The target is a CheW-like domain-containing protein from Deferribacter.

Target sequence, possibly one domain of the protein: MFLLFDYNQKTLAVNLYDVKNIVLTEDIYPLPFIGNILLGLVNIKGELLPVFNLNTIFKDNFISASKKLISFQNGYNFLIPSDGKIFIENEPGEKIETNLENEFIKANYKCNRKIINLLNLNKIKDQINNTLLKEAK

Starting nanobody binder, numbered sequentially like the target: QVQLVESGGGLVQAGGSLRLSCAASGIDPNRYFMAWYRQDPGKQRALVARIDSPTKILYDDSVKGRFTISRDNAKNTVHLQMNSLKPEDTAVYYCNALDLDTARNYWGQGTQVTVSS

Structure prediction before any mutation:
Amino acid sequence: MFLLFDYNQKTLAVNLYDVKNIVLTEDIYPLPFIGNILLGLVNIKGELLPVFNLNTIFKDNFISASKKLISFQNGYNFLIPSDGKIFIENEPGEKIETNLENEFIKANYKCNRKIINLLNLNKIKDQINNTLLKEAK
Amino acid sequence: QVQLVESGGGLVQAGGSLRLSCAASGIDPNRYFMAWYRQDPGKQRALVARIDSPTKILYDDSVKGRFTISRDNAKNTVHLQMNSLKPEDTAVYYCNALDLDTARNYWGQGTQVTVSS
Repeated sequence: MFLLFDYNQKTLAVNLYDVKNIVLTEDIYPLPFIGNILLGLVNIKGELLPVFNLNTIFKDNFISASKKLISFQNGYNFLIPSDGKIFIENEPGEKIETNLENEFIKANYKCNRKIINLLNLNKIKDQINNTLLKEAK
Repeated sequence: QVQLVESGGGLVQAGGSLRLSCAASGIDPNRYFMAWYRQDPGKQRALVARIDSPTKILYDDSVKGRFTISRDNAKNTVHLQMNSLKPEDTAVYYCNALDLDTARNYWGQGTQVTVSS
């Protein structure tokens, strides 16, 4: 069971089990040294959490006006932005053969004539942690 | 358009049971997380239980094993079965719907639950 969400005309997915909440944010605090990997930090109930820059995955320069962020549980202490629809998909369709060139995509599905990219949250987590550890040194 | 109306609150003795109901109109099962919150006097509302899908349900640790959240999509209702009630369960209980598309929260007006010792 997936949470589907739009980003830059793509339909992306995460496992619904890993989703914590959908939030609106007023401000993202930019980090001038790591803006290619993170959009910045956001304050969620007194905790500063990184917002992942999806342009890292898709190698584009898209700038979203949307303030919608997906938060996660199960050790995924970061947020992912969405610029459009967000909904639950009970039947993700047929898993199709995955081009493994993109480490941040775990699998692809064909659902209702759409290609859905299932994100690899573990790889995203590793990228963020490596970036934040490098800056702390 | 989204309207939430709670019912089923009241006074009950410790060890008893109550079943809260939330009539939810304008709700699509695939677009909303449904929840019950509680509010103690002078405190912020706290999550009691949330149902994200038939297979993803979240409970506050203090109610696990005693409370059960359920959703009937055919009747557009959400229920909280409250068993083995304790005086500390006394609060105003609110039905909540989170619209996944807009991130907007909708609230009912609340129903009082009072558990006497």

All structures and binding effects described here are predicted by computation, and none is a laboratory measurement.

The first design makes the mutation R50H in the binder's CDR2, where Arg50 hydrogen-bonds to the backbone of the target's Lys20. It is predicted to weaken binding greatly relative to the starting nanobody, which remains the baseline. The variant has no reliably modelled position on the target, so its contacts cannot be read. Histidine is shorter than arginine and mostly uncharged, which suggests that reach or positive charge matters here.

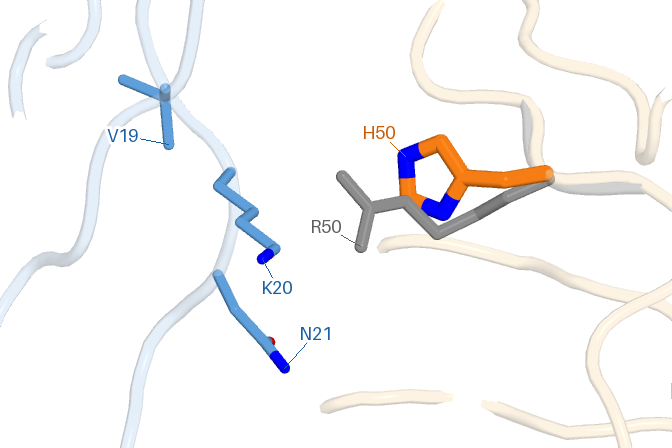
R50H is laid onto the baseline's pose near the target's Val19, Lys20 and Asn21, with the old side chain gray, the new one orange and target residues blue. Each close-up shows one of several predicted models, with close polar atoms joined by dashes; some don't hold up in repeat predictions, and the text doesn't count them.

L100G changes CDR3, where the binder's Leu100 rests against the target's Ile86 and Ile88. The mutation is predicted to weaken binding sharply, and no dependable complex emerges. Glycine has no side chain to cover these hydrophobic strand residues, and it may also loosen the loop.

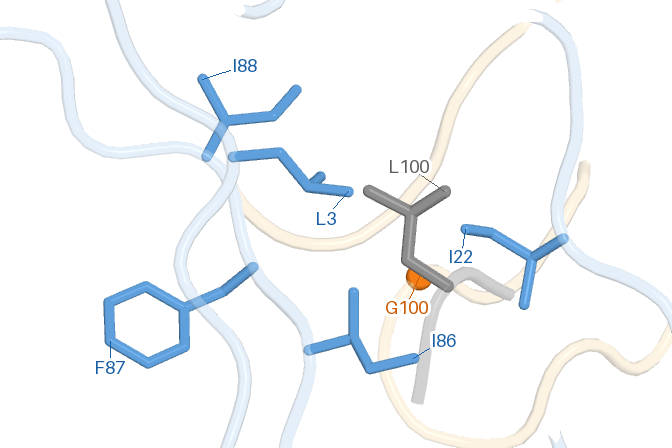
L100G is overlaid on the baseline's pose beside the target's Ile86 and Ile88.

D52E+S53K alters neighbors in CDR2. The binder's Asp52 only grazes the target's Leu16 and Ile88, while Ser53 lies against the target's Met1. Together the mutations are predicted to weaken binding severely, leaving the nanobody's placement uncertain. Longer charged side chains may fit poorly on this largely nonpolar surface, though either mutation could be responsible.

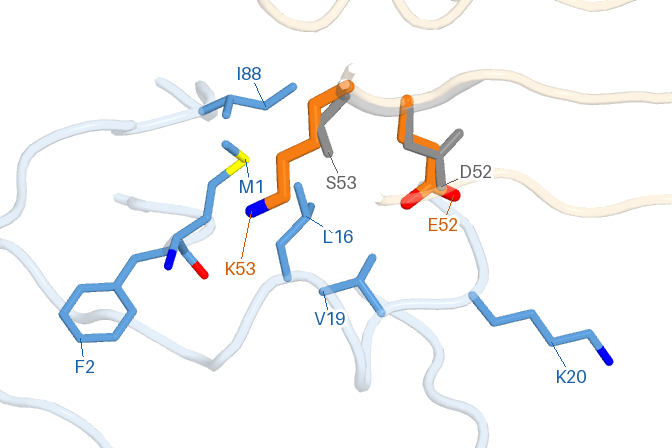
D52E+S53K is laid onto the baseline's pose near the target's Met1, Leu16 and Ile88.

R50K+D52Y replaces both the binder arginine that bonds to the backbone of target Lys20 and the aspartate that skims target Leu16 and Ile88. This design is predicted to strengthen binding and becomes the baseline. Lys50 only brushes the target's Lys20 and Asn21, but Tyr52 now hydrogen-bonds to the Lys20 backbone and packs against that residue. Elsewhere, binder Lys56 gains a hydrogen bond to the backbone of target Tyr17, and binder Leu98 meets target Ile22. Lysine keeps the length and charge that histidine lacked, and tyrosine plausibly fills space that aspartate left open, but their contributions cannot be separated.

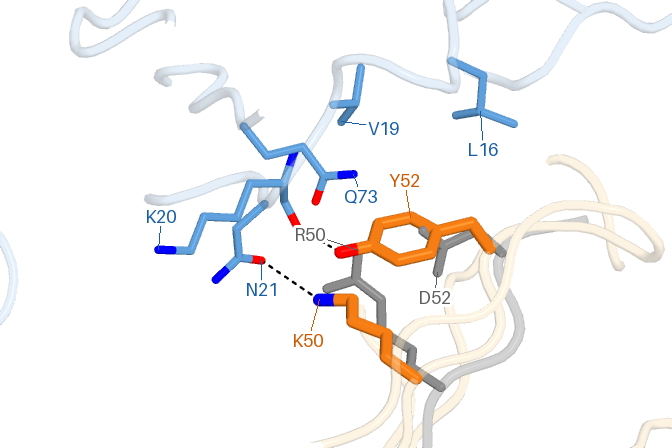
R50K+D52Y is shown with the target's Leu16, Lys20 and Asn21.

In Y52I+L58F, the binder gives up Tyr52, with its packing and hydrogen bond at target Lys20, and Leu58, which lightly touches target Gln73. The pair is predicted to weaken binding substantially and is discarded. Ile52 packs against target Leu16 instead of Lys20, and Phe58 finds no stable partner. The surroundings shift too: binder Lys50 bonds to the Lys20 backbone, Ser53 meets target Leu16 and Pro54 meets target Met1, while binder Lys56 loses its hold on Leu16 and its bond to target Tyr17. With gains and losses so mixed, the contacts reveal no single cause.

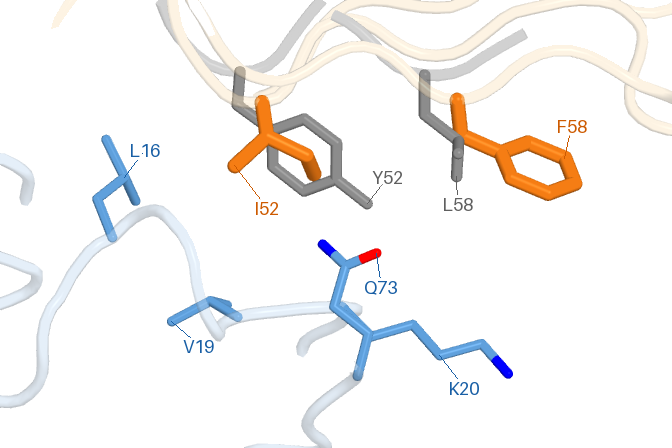
Y52I+L58F appears beside the target's Leu16, Lys20 and Gln73.

P29K+R31K moves to CDR1, where the binder's Pro29 and Arg31 make only glancing contact with the target's Ile88 and Phe87, respectively. These mutations are predicted to weaken binding and are not kept. Lys29 has no lasting contact, and Lys31 grazes Phe87 as arginine did. Such small differences explain little, although losing a rigid proline could make the loop less well organized.

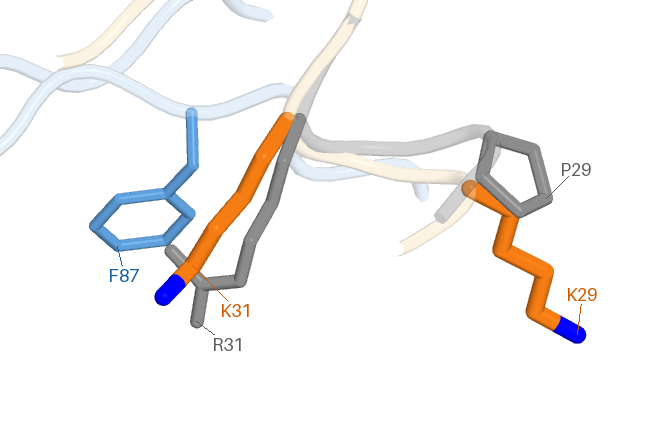
P29K+R31K is shown near the target's Phe87.

K56V+L100I changes CDR2 and CDR3 together. The binder's Lys56 packs against target Leu16 and Tyr17 and hydrogen-bonds to their backbones and that of Val19. Binder Leu100 now covers target Ile86, Phe87 and Ile88. The design is predicted to leave binding essentially unchanged, so the baseline stands. Val56 keeps the packing without the hydrogen bonds, Ile100 additionally reaches target Ile22, and Tyr52 gains a bond to the Val19 backbone. Meanwhile, binder Asn30 loses its backbone bond with Ile88, and binder Leu98 leaves Ile22. The gains and losses appear to cancel.

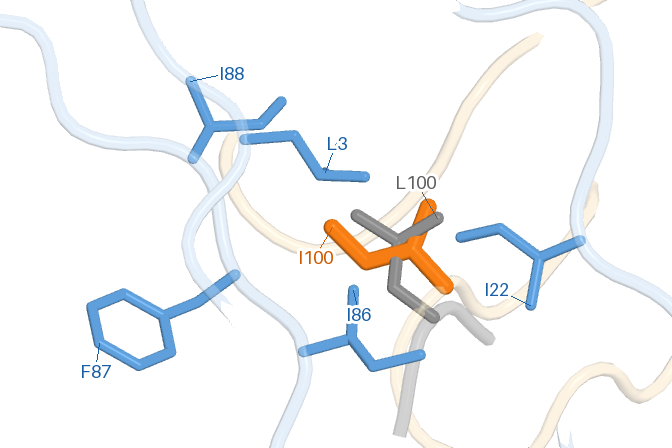
The L100I mutation is shown among the target's Ile22, Ile86, Phe87 and Ile88.

F33L acts on a binder CDR1 phenylalanine that sits against the target's Leu16, Val19 and Ile88. On its own, it is predicted to weaken binding drastically, and the model cannot place the nanobody with confidence. Leucine is also hydrophobic, so the size or flat shape of the aromatic ring probably matters, whether for spanning these target residues or for supporting the binder's loops.

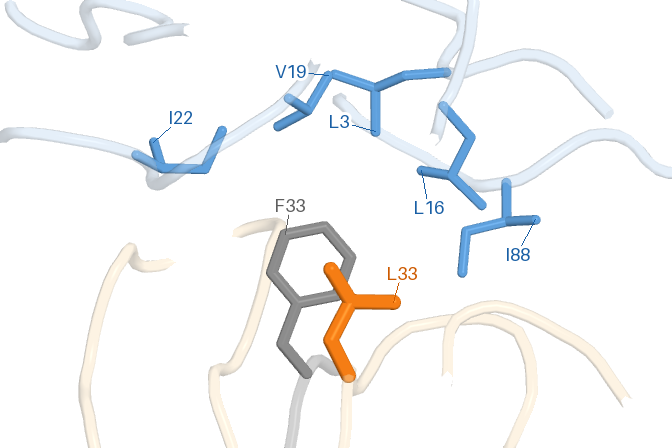
F33L is shown with the target's Leu16, Val19 and Ile88.

L58F now appears alone, replacing the binder leucine that skims target Gln73. It is predicted to have little effect on binding and is not adopted. Phe58 again makes no consistent contact, so the larger ring seems to offer the target nothing. This mutation by itself does not reproduce the loss seen with Y52I+L58F.

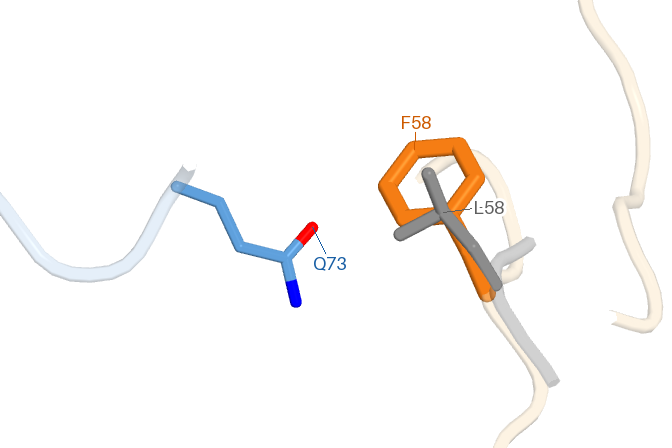
L58F is shown beside the target's Gln73.

R31S+Y52N shortens binder Arg31, which brushes target Phe87, and binder Tyr52, which packs against target Lys20 and bonds to its backbone. The combination is predicted to weaken binding, and the baseline is retained. Ser31 still grazes Phe87. Asn52 hydrogen-bonds to the backbones of target Val19 and Lys20 but loses the packing. Binder Ser53, Pro54 and Lys56 pick up target Leu16, Met1 and Gln73, respectively, while Lys56 lets go of Leu16 and its bond to target Tyr17. Hydrogen bonds at position 52 may be a poor substitute for nonpolar bulk, though R31S could also contribute.

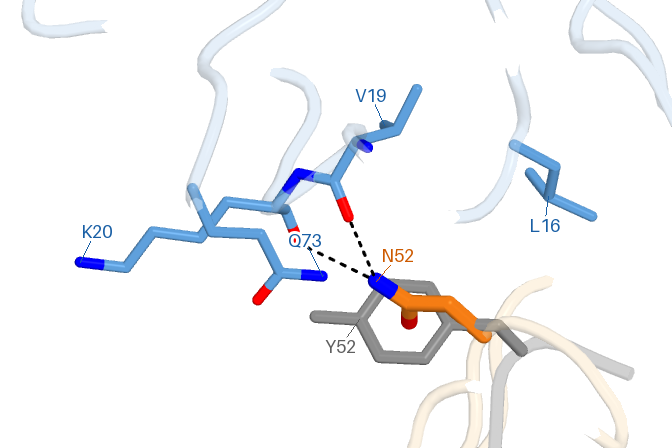
The Y52N mutation is shown near the target's Leu16, Val19 and Lys20.

L100K+A103D introduces charges into CDR3. The binder's Leu100 lies on target Ile86, Phe87 and Ile88, and its Ala103 on target Ile22, Val23 and Leu24. The design is predicted to weaken binding heavily, with no trustworthy binding arrangement. Burying a charge against hydrophobic side chains means stripping away its water with little in return, a likely problem at either position.

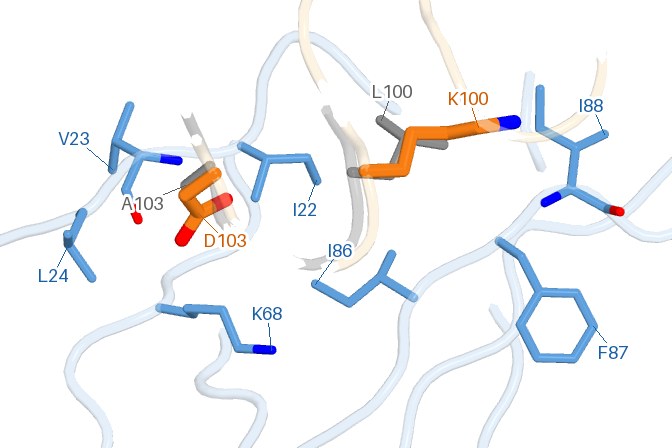
L100K+A103D is overlaid on the baseline's pose with the target's Ile22, Val23, Leu24, Ile86, Phe87 and Ile88.

R31K+D101I pairs a change at the binder's light contact with target Phe87 with one in CDR3. There, binder Asp101 packs against target Lys85 and hydrogen-bonds through its own backbone to target Lys68. The mutations are predicted to weaken binding markedly, and the complex is poorly defined. Removing a negative charge between target lysines is a plausible cause, especially as Asp101 forms a salt bridge with Lys68 in the starting design. However, R31K also features in an earlier unfavorable pair and cannot be cleared.

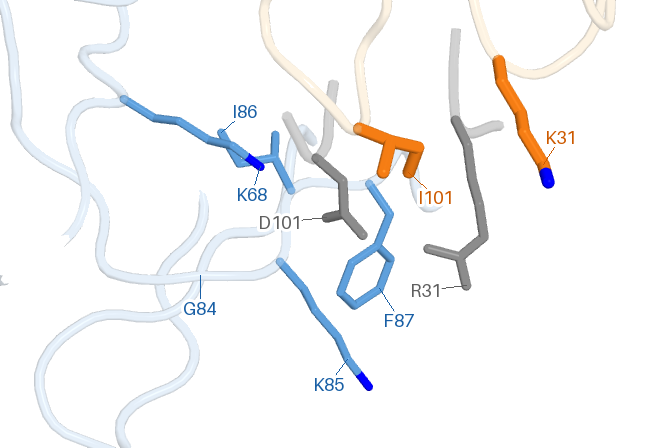
R31K+D101I is shown with the target's Lys68, Lys85 and Phe87.

L98F+A103I enlarges the binder's Leu98, which touches target Ile22, and Ala103, which fits against target Ile22, Val23 and Leu24. This is predicted to weaken binding greatly, again without a reliable model of the complex. Both replacements are hydrophobic, so crowding is a reasonable guess. Position 103 may have room only for a small side chain, but neither change tried there was made alone.

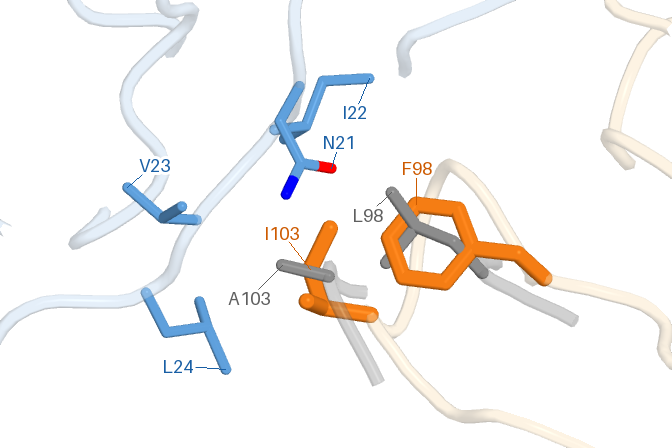
L98F+A103I is shown along the target's Ile22, Val23 and Leu24.

Y52I by itself replaces the binder tyrosine that packs against target Lys20 and bonds to its backbone. It is predicted to strengthen binding, making this design the baseline. Ile52 contacts both target Leu16 and Lys20, and binder Lys50 takes over the backbone hydrogen bond. Binder Ser53 and Pro54 settle against target Leu16 and Met1, while binder Lys56 loses Leu16 and its bond to target Tyr17. A compact hydrophobic side chain seems to suit the space between Leu16 and the nonpolar stem of Lys20. In Y52I+L58F that Lys20 packing is absent, hinting that Phe58 interferes with this arrangement.

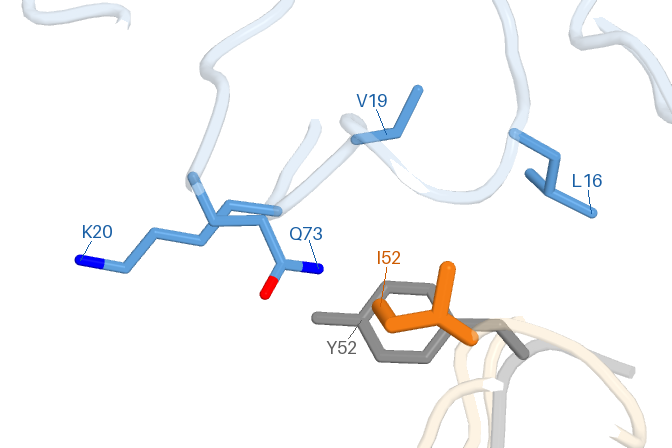
Y52I is shown with the target's Leu16, Val19 and Lys20.

F33L+L100Q changes binder Phe33, which contacts target Leu16, Val19 and Ile88, and binder Leu100, now against target Ile22, Ile86 and Ile88. The pair is predicted to weaken binding severely and yields no convincing placement on the target. F33L alone was similarly damaging on the previous baseline, so this says little about glutamine, although a polar amide is an unlikely match for a cluster of isoleucines.

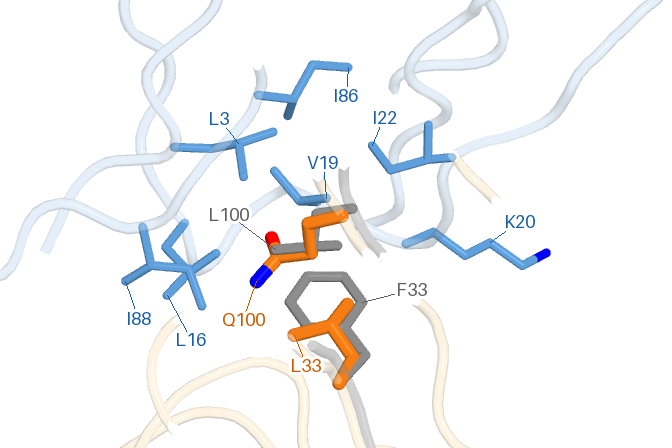
F33L+L100Q is laid onto the baseline's pose among the target's Leu16, Val19, Ile22, Ile86 and Ile88.

K56V+L100I returns, this time with isoleucine at position 52. The binder's Lys56 now only packs against target Tyr17 and Gln73, and Leu100 contacts target Ile22, Ile86 and Ile88. Here the pair is predicted to strengthen binding, and it is carried forward. Val56 covers target Leu16 and Tyr17, and Ile100 adds target Phe87. Binder Asn30 loses its hydrogen bonds to target Ile88 and Asn90, and binder Phe33 no longer packs against Leu16. One explanation for the different outcome is that Lys56 has already lost its backbone hydrogen bonds, so replacing it costs less. Neither mutation can be credited alone.

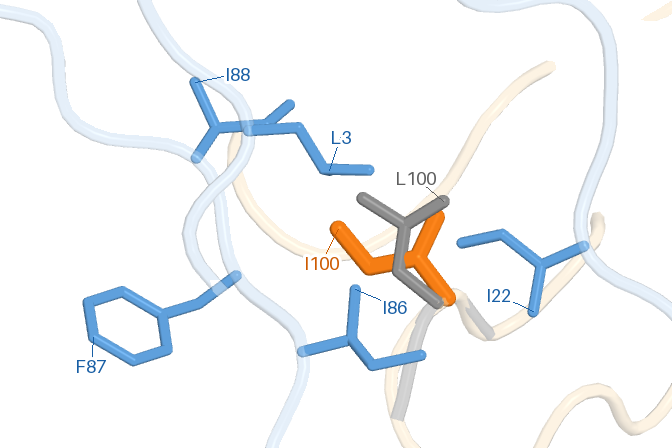
The L100I mutation is shown against the target's Ile22, Ile86, Phe87 and Ile88.

This design is the best overall. It carries R50K+D52I+K56V+L100I relative to the starting nanobody, has a confidently modelled interface, and is predicted to bind much more strongly.

Its sequence is: QVQLVESGGGLVQAGGSLRLSCAASGIDPNRYFMAWYRQDPGKQRALVAKIISPTVILYDDSVKGRFTISRDNAKNTVHLQMNSLKPEDTAVYYCNALDIDTARNYWGQGTQVTVSS

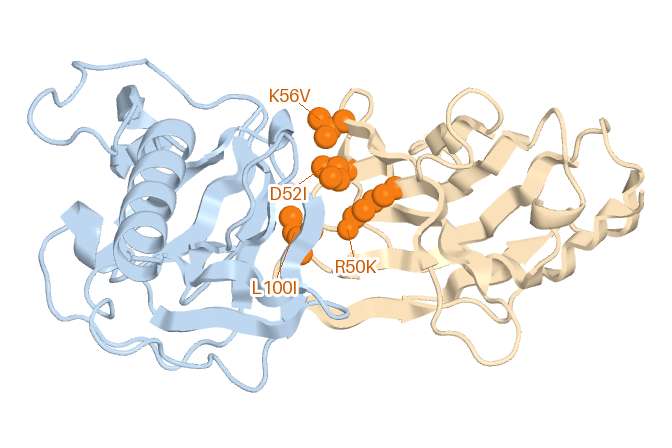
The whole complex shows the target in pale blue and the binder in pale orange, with side chains that differ from the start as orange spheres.

For this target, the predictions favor closely fitted hydrophobic side chains supported by a few polar contacts. In CDR3, they favor isoleucine or leucine at binder position 100 over target Ile22 and Ile86 to Ile88, with Leu98 and a small Ala103 along the target strand from Ile22 to Leu24. Binder Asp101 supplies a salt bridge to target Lys68 and a hydrogen bond to the backbone of target Ile86. In CDR1, they favor the aromatic Phe33 against target Val19.

In CDR2, the preferred binder has a long, positive side chain at position 50, where lysine bonds to target Asn21 and the Lys20 backbone. Its Ile52 and Val56 cover target Leu16, Tyr17 and Lys20, and its Leu58 rests against target Lys20 and Gln73.

The predictions argue against histidine at binder position 50, leucine at 33, glycine at 100, and Phe58 alongside Ile52. Less certainly, because the evidence comes from paired mutations, they discourage charges on the hydrophobic patches, extra bulk at 98 and 103, and the loss of Pro29 or Asp101. They also favor retesting mutations after a neighbor changes, since the same edits can fare differently on a new baseline.